The target is a nonstructural protein from Microviridae sp.

Target sequence: MVLNAYSIYDVKAANYRTPFFCSTNGMATRMFSDLAADQQSIVFKHPDDFKLYFIGTFDDYSGELDRVNVPEFLATASDFMAKA

Starting minibinder sequence: FLEEALEELIEYMESRGWEALDKKIFEEKGYILVLFRRKRDGRWEYQVRQQLYYEDDDEPGVYMLFFFDDYDDAKDLYEEIVNGVEPFEILLRN

Folding the sequences together gives this model.
């Protein structure tokens, strides 16, 4: 099965975190939105510092990772924060 | 619904050579968790796999796959999740 691979970029650490997988960008965005709403997550605490990217595909049958040349920006966590 | 999803996952993974060593359903949180192993080229590899289901969807919304060369490392992560550590916290560790 081929899955879309995503990573959360930490602007302050200047690195991409461990990938997770979804079938669509919409599901990945929903997961990231839930993480930004979780008061215990570092993403909630620093929402301008965490950005969601699509980074490629992963085939869980072959183990083949097919990365994109340039990660595709999807959202910043602050995009989901409610205005006071 | 999650019992059927778990059976389907294990059947799927067995067809790829993976053996389920342990499993758990989190009904309230809507996810399934499995510890898998596979022997390939004379060495063991391990996968801690979590699949999150939104509402009554038959398809997982989110997949989290963690691969290890060492059983103890894989088992430690599996037990952390069983004991309530959120997998997303693990994704965000330095």
């Amino acid at each position: 099965m081929v899955l879309n691979a995503y990573s959360i970029y930490d602007v302050k650490a200047a690195n991409y975190r461990t990938p997770f997988f979804c079938s669509t960008n919409g599901m990945a965005t929903r997961m990231f939105s839930d993480l930004a709403a979780d008061q215990q997550s570092i993403v909630f605490k620093h929402p301008d510092d965490f950005k969601l990217y699509f980074i490629g595909t992963f085939d869980d049958y072959s183990g083949e990772l097919d990365r994109v040349n340039v990660p595709e920006f999807l959202a910043t966590a602050s995009d989901f924060m409610a205005k006071a | 619904f999650l019992e059927e999803a778990l059976e389907e996952l294990i059947e799927y993974m067995e067809s790829r050579g993976w053996e389920a060593l342990d499993k758990k359903i989190f009904e309230e949180k809507g996810y399934i968790l499995v510890l898998f192993r596979r022997k390939r080229d004379g060495r063991w590899e391990y996968q801690v796999r979590q699949q999150l289901y939104y509402e009554d969807d038959d398809e997982p919304g989110v997949y989290m796959l963690f691969f290890f060369d060492d059983y103890d490392d894989a088992k430690d992560l599996y037990e952390e999740i069983v004991n309530g550590v959120e997998p997303f916290e693990i994704l965000l560790r330095n």

All structures and outcomes here come from computation, and none has been measured by experiment.

## Round 1: positions 88 and 91

Two swaps go into the binder's third helix: F to W at position 88 and L to I at position 91. F88 rests against the target's M31 and L35, and L91 against its T18 and F20.

The change seems to help predicted binding, and this design becomes the running best. W88 keeps the same partners, while I91 leaves the target's F20 and gains a backbone hydrogen bond with T18. The binder's F66 also reaches T18, and its N94 hydrogen-bonds to target N15. The larger ring may cover the greasy patch more fully, but neither swap can be credited alone.

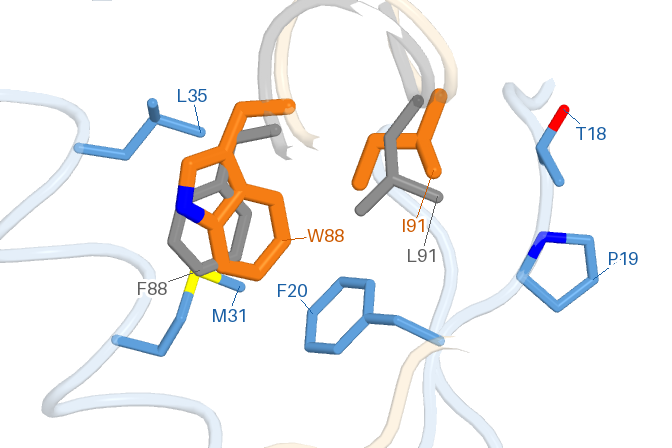
F to W at position 88 and L to I at position 91, with old side chains gray, new ones orange and target residues T18, P19, F20, M31 and L35 blue. In every panel, a dashed line is a polar contact in that particular model; the text goes by what most predictions agree on, which may be fewer bonds.

## Round 2: position 16

In the first helix, the swap is R to G at position 16. R16 lies against the target's Y61.

Introduced into this binder, the swap improves predicted binding and is kept. G16 hardly reaches Y61, but the binder's S15 now makes a backbone hydrogen bond to it. The binder's L92 also gains target L35, while I91 stops packing against T18. Removing the long side chain may let the helix settle closer to the target's loop.

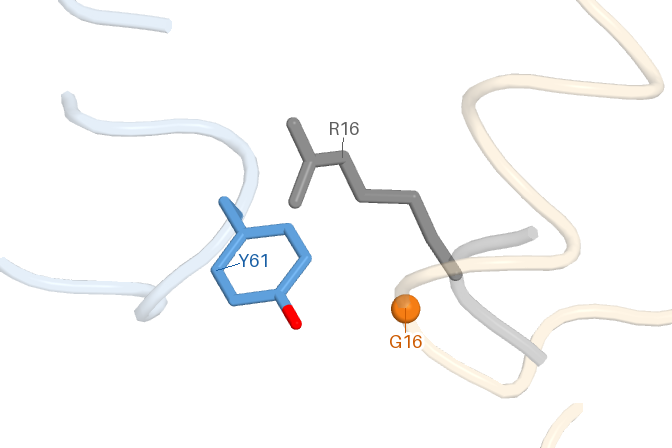
R to G at position 16, beside target Y61.

## Round 3: positions 15 and 57

Next come S to E at position 15 and D to N at position 57. S15 makes that backbone bond to the target's Y61, and D57, in a loop, grazes its M27 and R30.

Following these swaps, predicted binding is essentially unaltered, so the running best stands. E15 loses the hydrogen bond and N57 has no lasting contact, suggesting that neither old interaction counts for much.

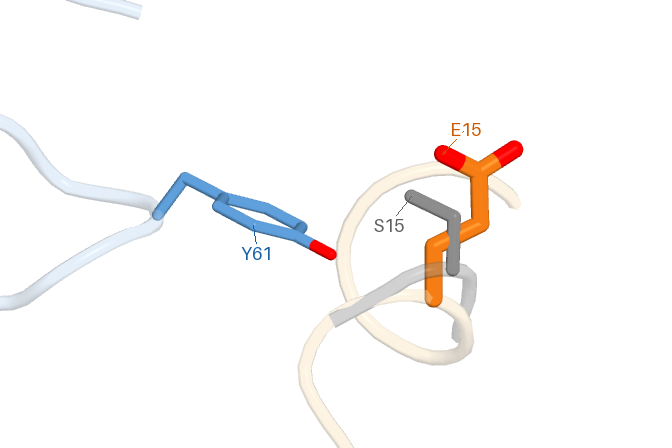
S to E at position 15, beside target Y61.

## Round 4: positions 55 and 62

This round pairs E to P at position 55 with V to A at position 62. E55, in a loop, has no regular target partner. V62, in the fourth strand, touches the target's F20, C22 and M31.

Carrying both swaps, the binder is predicted to bind more strongly than the running best, and replaces it. P55 stays clear of the target and A62 keeps only M31, but the binder's L52 and Y54 now reach M31 too, and Y54 adds target D34. Alanine may make room for them, or proline may steady the loop.

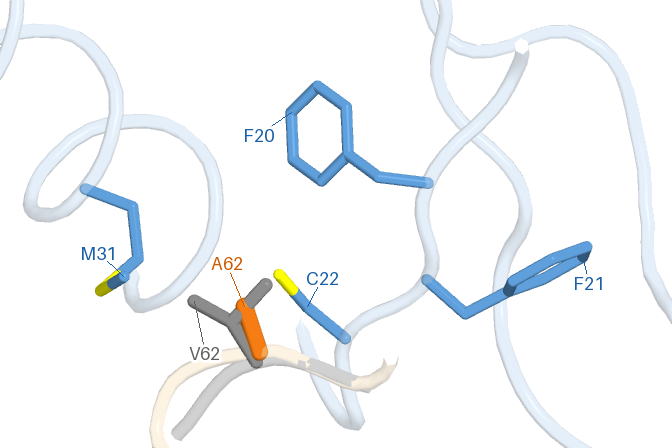
V to A at position 62, near target F20, F21, C22 and M31.

## Round 5: position 62

The single swap is A to I at position 62, where alanine touches the target's M31.

The change seems to hurt predicted binding badly, and is dropped. I62 still meets M31, but the binder's L52 and Y54 lose the contacts they just gained. A bulky, branched side chain probably crowds them out.

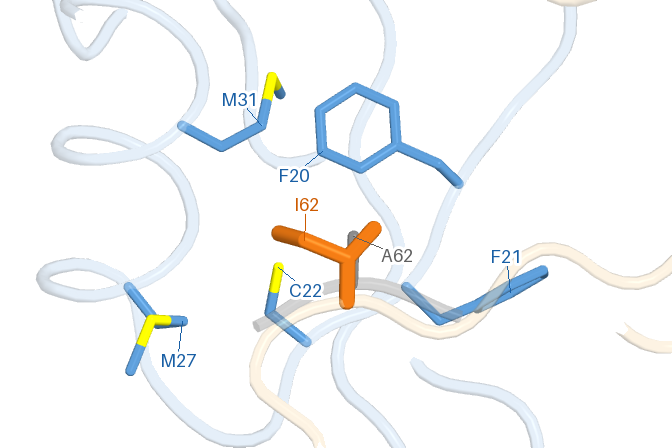
A to I at position 62, among target F20, F21, C22, M27 and M31.

## Round 6: position 47

In the third strand, the swap is Q to E at position 47, a site with no persistent target contact.

In this binder, the swap has no appreciable effect on predicted binding and is not kept. E47 finds no partner either, so its charge is probably too distant to matter.

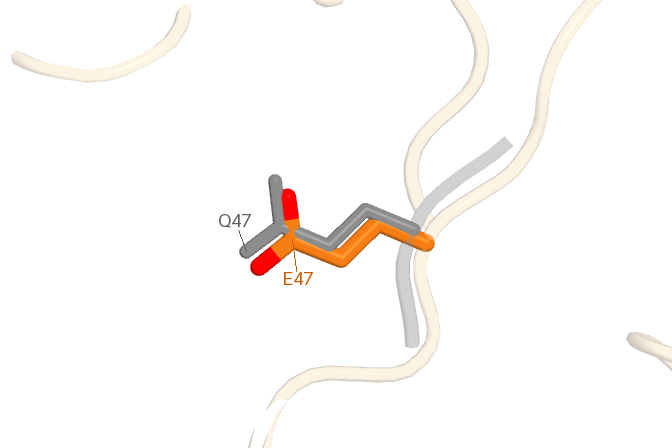
Q to E at position 47, with no target residue near enough to draw.

## Round 7: positions 15 and 61

The swaps are S to G at position 15 and G to M at position 61. S15 has its backbone bond to the target's Y61. The binder's G61, in the fourth strand, skims target F21, C22, M27 and M31.

Following these swaps, predicted binding is reduced, and both are discarded. G15 loses the hydrogen bond. The new M61 presses on target M31, while the binder's L52 and Y54 come away from it. Methionine may be competing for their space, though glycine could also loosen the first helix.

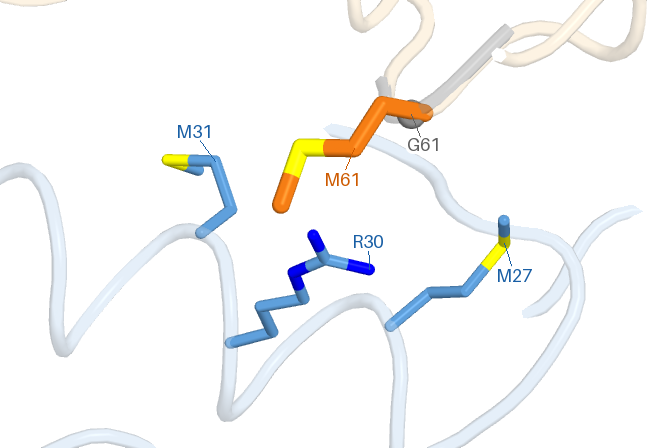
G to M at position 61, near target M27, R30 and M31.

## Round 8: positions 88 and 92

Here W to F at position 88 accompanies L to V at position 92. W88 covers the target's F20, M31 and L35. L92 nestles against its I8, I42 and V43, with a backbone hydrogen bond to R17.

With this pair, the predicted interaction is far weaker than that of the running best, which stays. No reliable bound arrangement emerges, so new contacts cannot be read. Since the starting design docks with F88, the shorter valine is the likelier cause, although it is not isolated.

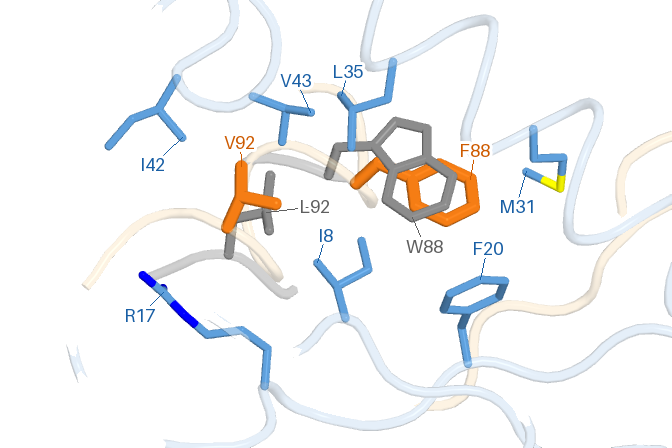
W to F at position 88 and L to V at position 92, with target I8, R17, F20, M31, L35, I42 and V43.

## Round 9: position 70

The swap is D to S at position 70, in a loop with no sustained target contact.

The change seems to do nothing to predicted binding and is left behind. S70 also stays off the target, which probably explains the indifference.

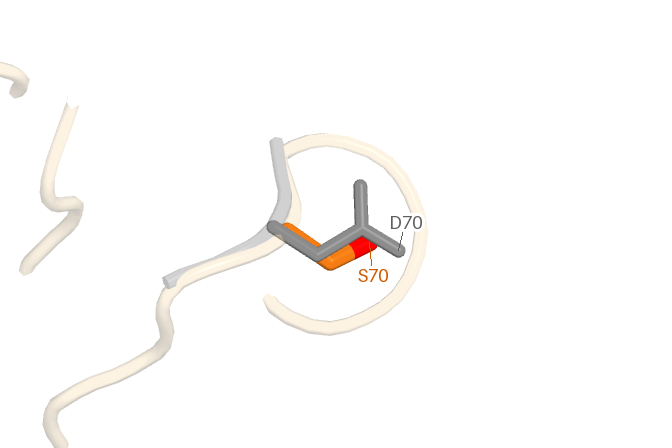
D to S at position 70, with no target residue within drawing range.

## Round 10: positions 1 and 22

The swaps are F to M at position 1, at the binder's tip, and D to E at position 22, in its first strand. Neither old residue consistently touches the target.

Introduced together, they improve predicted binding and join the running best. Neither new residue engages the target, so the contacts do not explain the gain.

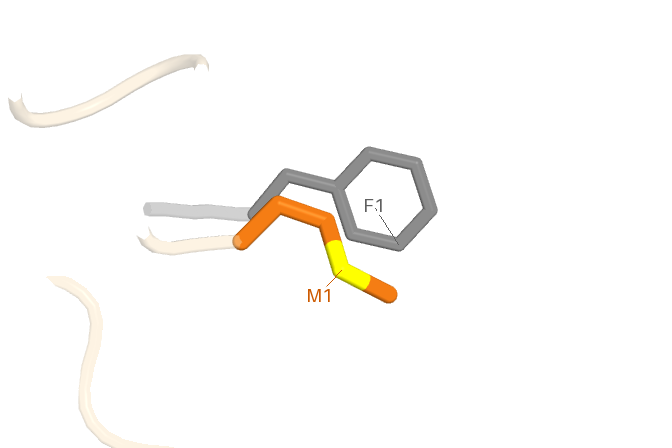
F to M at binder position 1, with no target residue close enough to show.

## Round 11: positions 15 and 88

This round combines S to N at position 15 with W to F at position 88. S15 by now only brushes the target's Y61, while W88 lies on its F20, M31 and L35.

After these swaps, predicted binding is about the same, and the running best is retained. N15 remains marginal, and F88 keeps all of tryptophan's partners and adds target I8. Either ring appears to serve, which further implicates valine in round 8.

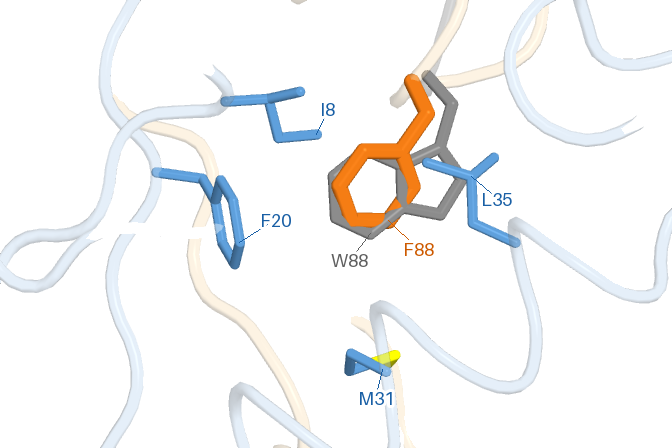
W to F at position 88, against target I8, F20, M31 and L35.

## Round 12: positions 49 and 91

The swaps are R to Q at position 49 and I to V at position 91. R49, in the third strand, forms a salt bridge with the target's D60. I91 now touches target T18 and F20, and bonds to the T18 backbone.

Carrying these swaps, the binder has a weaker predicted interaction than the running best, so neither is kept. Neutral Q49 loses the salt bridge, and the smaller V91 keeps the backbone bond but loses the packing. Either loss could be responsible.

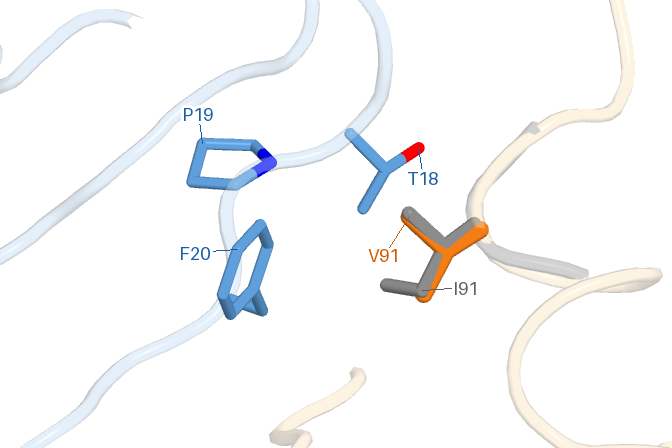
I to V at position 91, beside target T18, P19 and F20.

## Round 13: positions 12 and 92

Next are Y to M at position 12 and L to R at position 92. Y12, in the first helix, hydrogen-bonds to the target's D60 and M1 backbone. L92 sits among target I8, L35 and V43.

The change seems to hurt predicted binding severely and is rejected. The binder can no longer be placed with confidence. Methionine lacks tyrosine's hydroxyl, and arginine brings charge to a nonpolar pocket, so both may contribute.

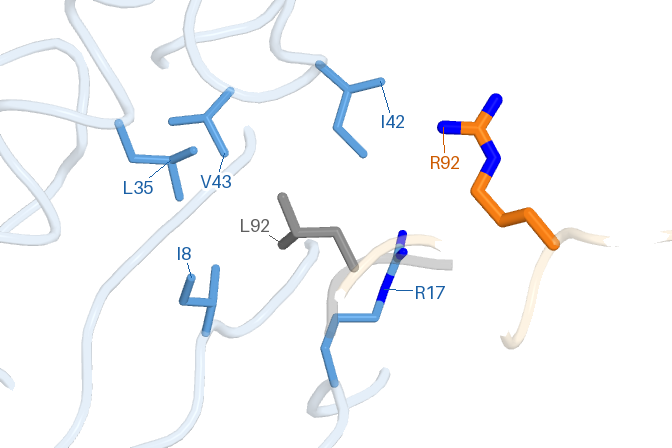
L to R at position 92, laid onto the earlier design's pose, with target I8, R17, L35, I42 and V43.

## Round 14: positions 54 and 88

The swaps are Y to L at position 54 and W to Q at position 88. Y54 stretches along a target helix, over M27, R30, M31 and D34, and hydrogen-bonds to D34. W88 covers target F20, M31 and L35.

In this binder, the pair greatly impairs predicted binding and is set aside. L54 retains only R30 and Q88 only L35, and the binder's L52 and A62 also lose M31. Removing both rings probably dismantles the nonpolar cluster around that methionine.

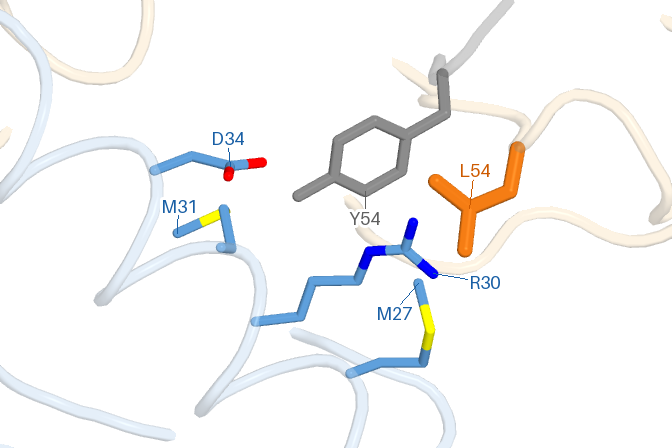
Y to L at position 54, along target M27, R30, M31 and D34.

## Round 15: position 66

In the fourth strand, the swap is F to L at position 66. F66 leans on the target's T18.

Following the swap, predicted binding is reduced, so F66 stays. L66 scarcely reaches T18, and the binder's L52 and Y54 lose target M31, while W88 picks up target Q40 and S41. These distant shifts suggest that the ring helps set the binder's orientation.

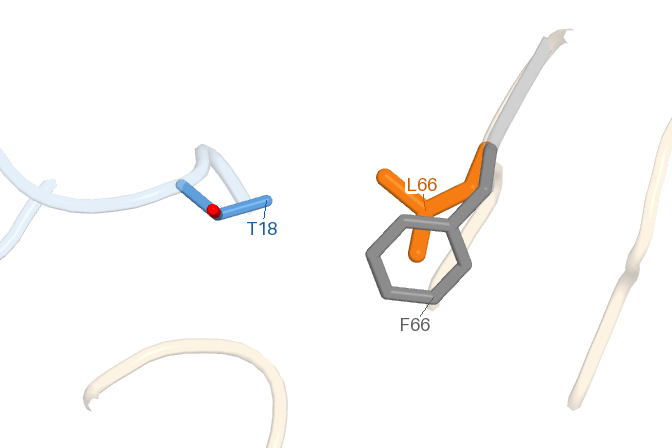
F to L at position 66, beside target T18.

## Round 16: positions 67 and 91

Here F to G at position 67 joins I to M at position 91. F67, in the fourth strand, meets the target's F58, and I91 holds its T18 and F20.

With both swaps, the modelled interaction is much weaker than that of the running best, which remains. G67 loses F58, and M91 reaches target M31 but gives up the T18 backbone bond. A new salt bridge from the binder's D56 to target R30 evidently cannot compensate. The missing ring, a floppier strand or the lost bond could each matter.

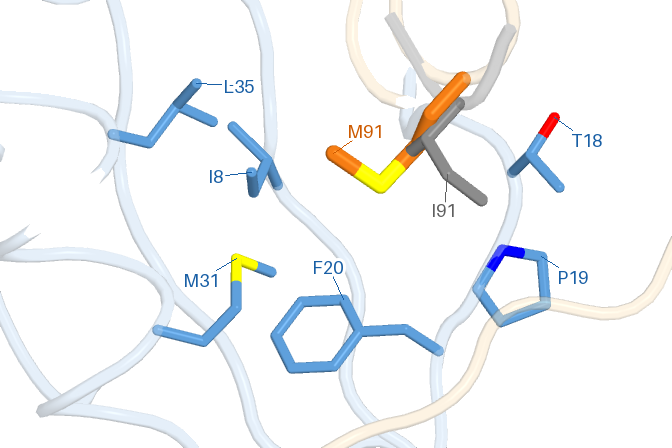
I to M at position 91, among target I8, T18, P19, F20, M31 and L35.

## Round 17: positions 54 and 91

The swaps are Y to F at position 54 and I to L at position 91. Besides their packing, Y54 hydrogen-bonds to the target's D34 and I91 to its T18 backbone.

The change seems to hurt predicted binding and is not adopted. F54 keeps target M27, R30 and M31 but loses D34, and L91 touches only target F20. The hydroxyl, isoleucine's branching, or both may be needed for the best fit.

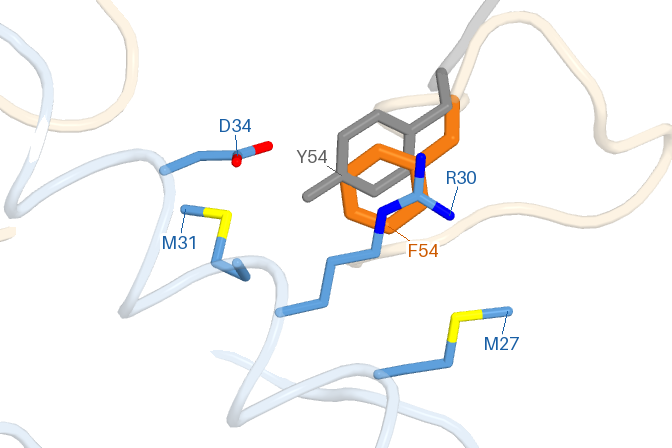
Y to F at position 54, along target M27, R30, M31 and D34.

## Round 18: positions 92 and 93

This round makes L to W at position 92 and R to M at position 93. L92 contacts the target's I8, L35 and V43 and bonds to R17, which the binder's R93 only grazes.

Introduced together, the swaps sharply impair predicted binding and are dropped. W92 adds packing on target R17 and F20 but loses V43, and M93 has no stable partner. The binder's W88 loses L35, and I91 its backbone bond. The large ring may wedge the helix out of place.

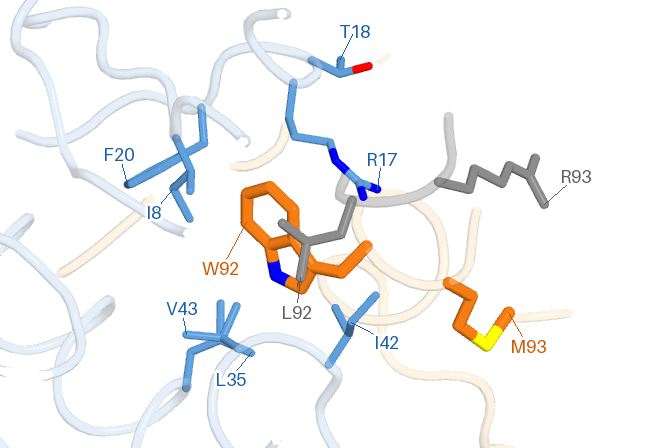
L to W at position 92 and R to M at position 93, near target I8, R17, T18, F20, L35, I42 and V43.

## Round 19: position 92

The lone swap is L to A at position 92, where leucine fills the space between target I8, L35 and V43.

Following it, predicted binding is greatly reduced, and leucine stays. A92 keeps the backbone bond to target R17 but none of the packing, and the binder's I91 loses its T18 bond and F20 contact. Leucine's side chain thus appears to anchor this end of the helix.

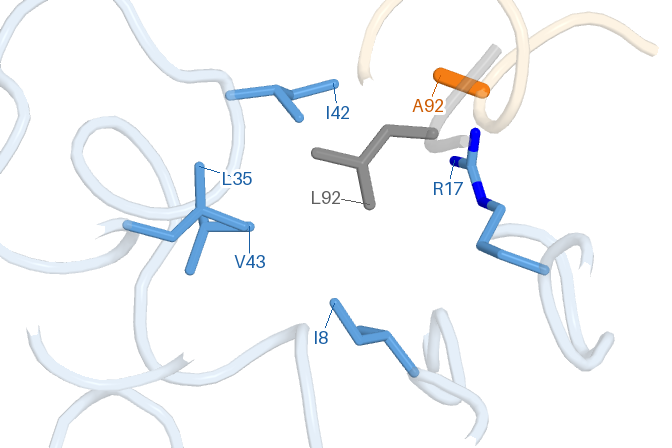
L to A at position 92, with target I8, R17, L35, I42 and V43.

## What the predictions favor

The best design overall comes from round 10 and is predicted to bind far better than the start. It carries the new residues M1, G16, E22, P55, A62, W88 and I91.

Final sequence: MLEEALEELIEYMESGGWEALEKKIFEEKGYILVLFRRKRDGRWEYQVRQQLYYPDDDEPGAYMLFFFDDYDDAKDLYEEIVNGVEPWEIILRN

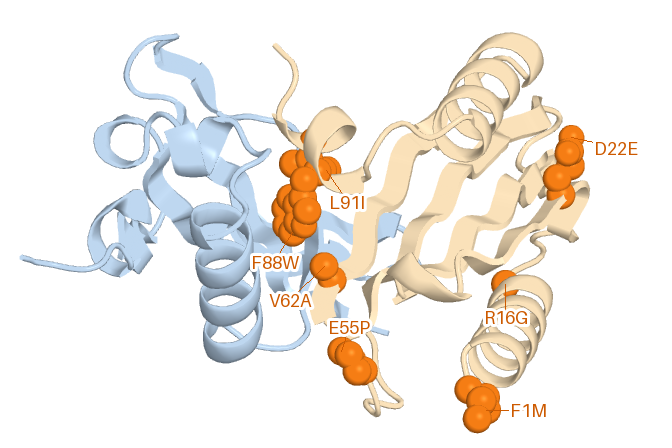
The whole final complex, with the target pale blue, the binder pale orange and side chains that differ from the start as orange spheres.

The predictions favor closely fitted nonpolar side chains. In the binder's third helix, that means leucine at 92 for the target's I8, L35 and V43, an aromatic ring at 88 over its F20, M31 and L35, and probably isoleucine at 91 beside T18. Around target M31, they favor tyrosine at binder position 54, bonding to D34, with small residues at 61 and 62 leaving room for it and L52.

Along the fourth strand, phenylalanine is preferred at 66 against target T18, and probably at 67 against F58. The binder's Y63 and L65 cover target F21 but are never varied. At the polar edge, the binder's Y12 and R49 hold target D60 and appear worth keeping.

Single swaps support the preferences at 62, 66 and 92, and glycine over arginine at 16, while the others rest on paired swaps. The predictions argue against adding bulk at 61 or 62, stripping aromatic rings from the interface, and putting anything smaller, larger or charged in place of leucine at 92.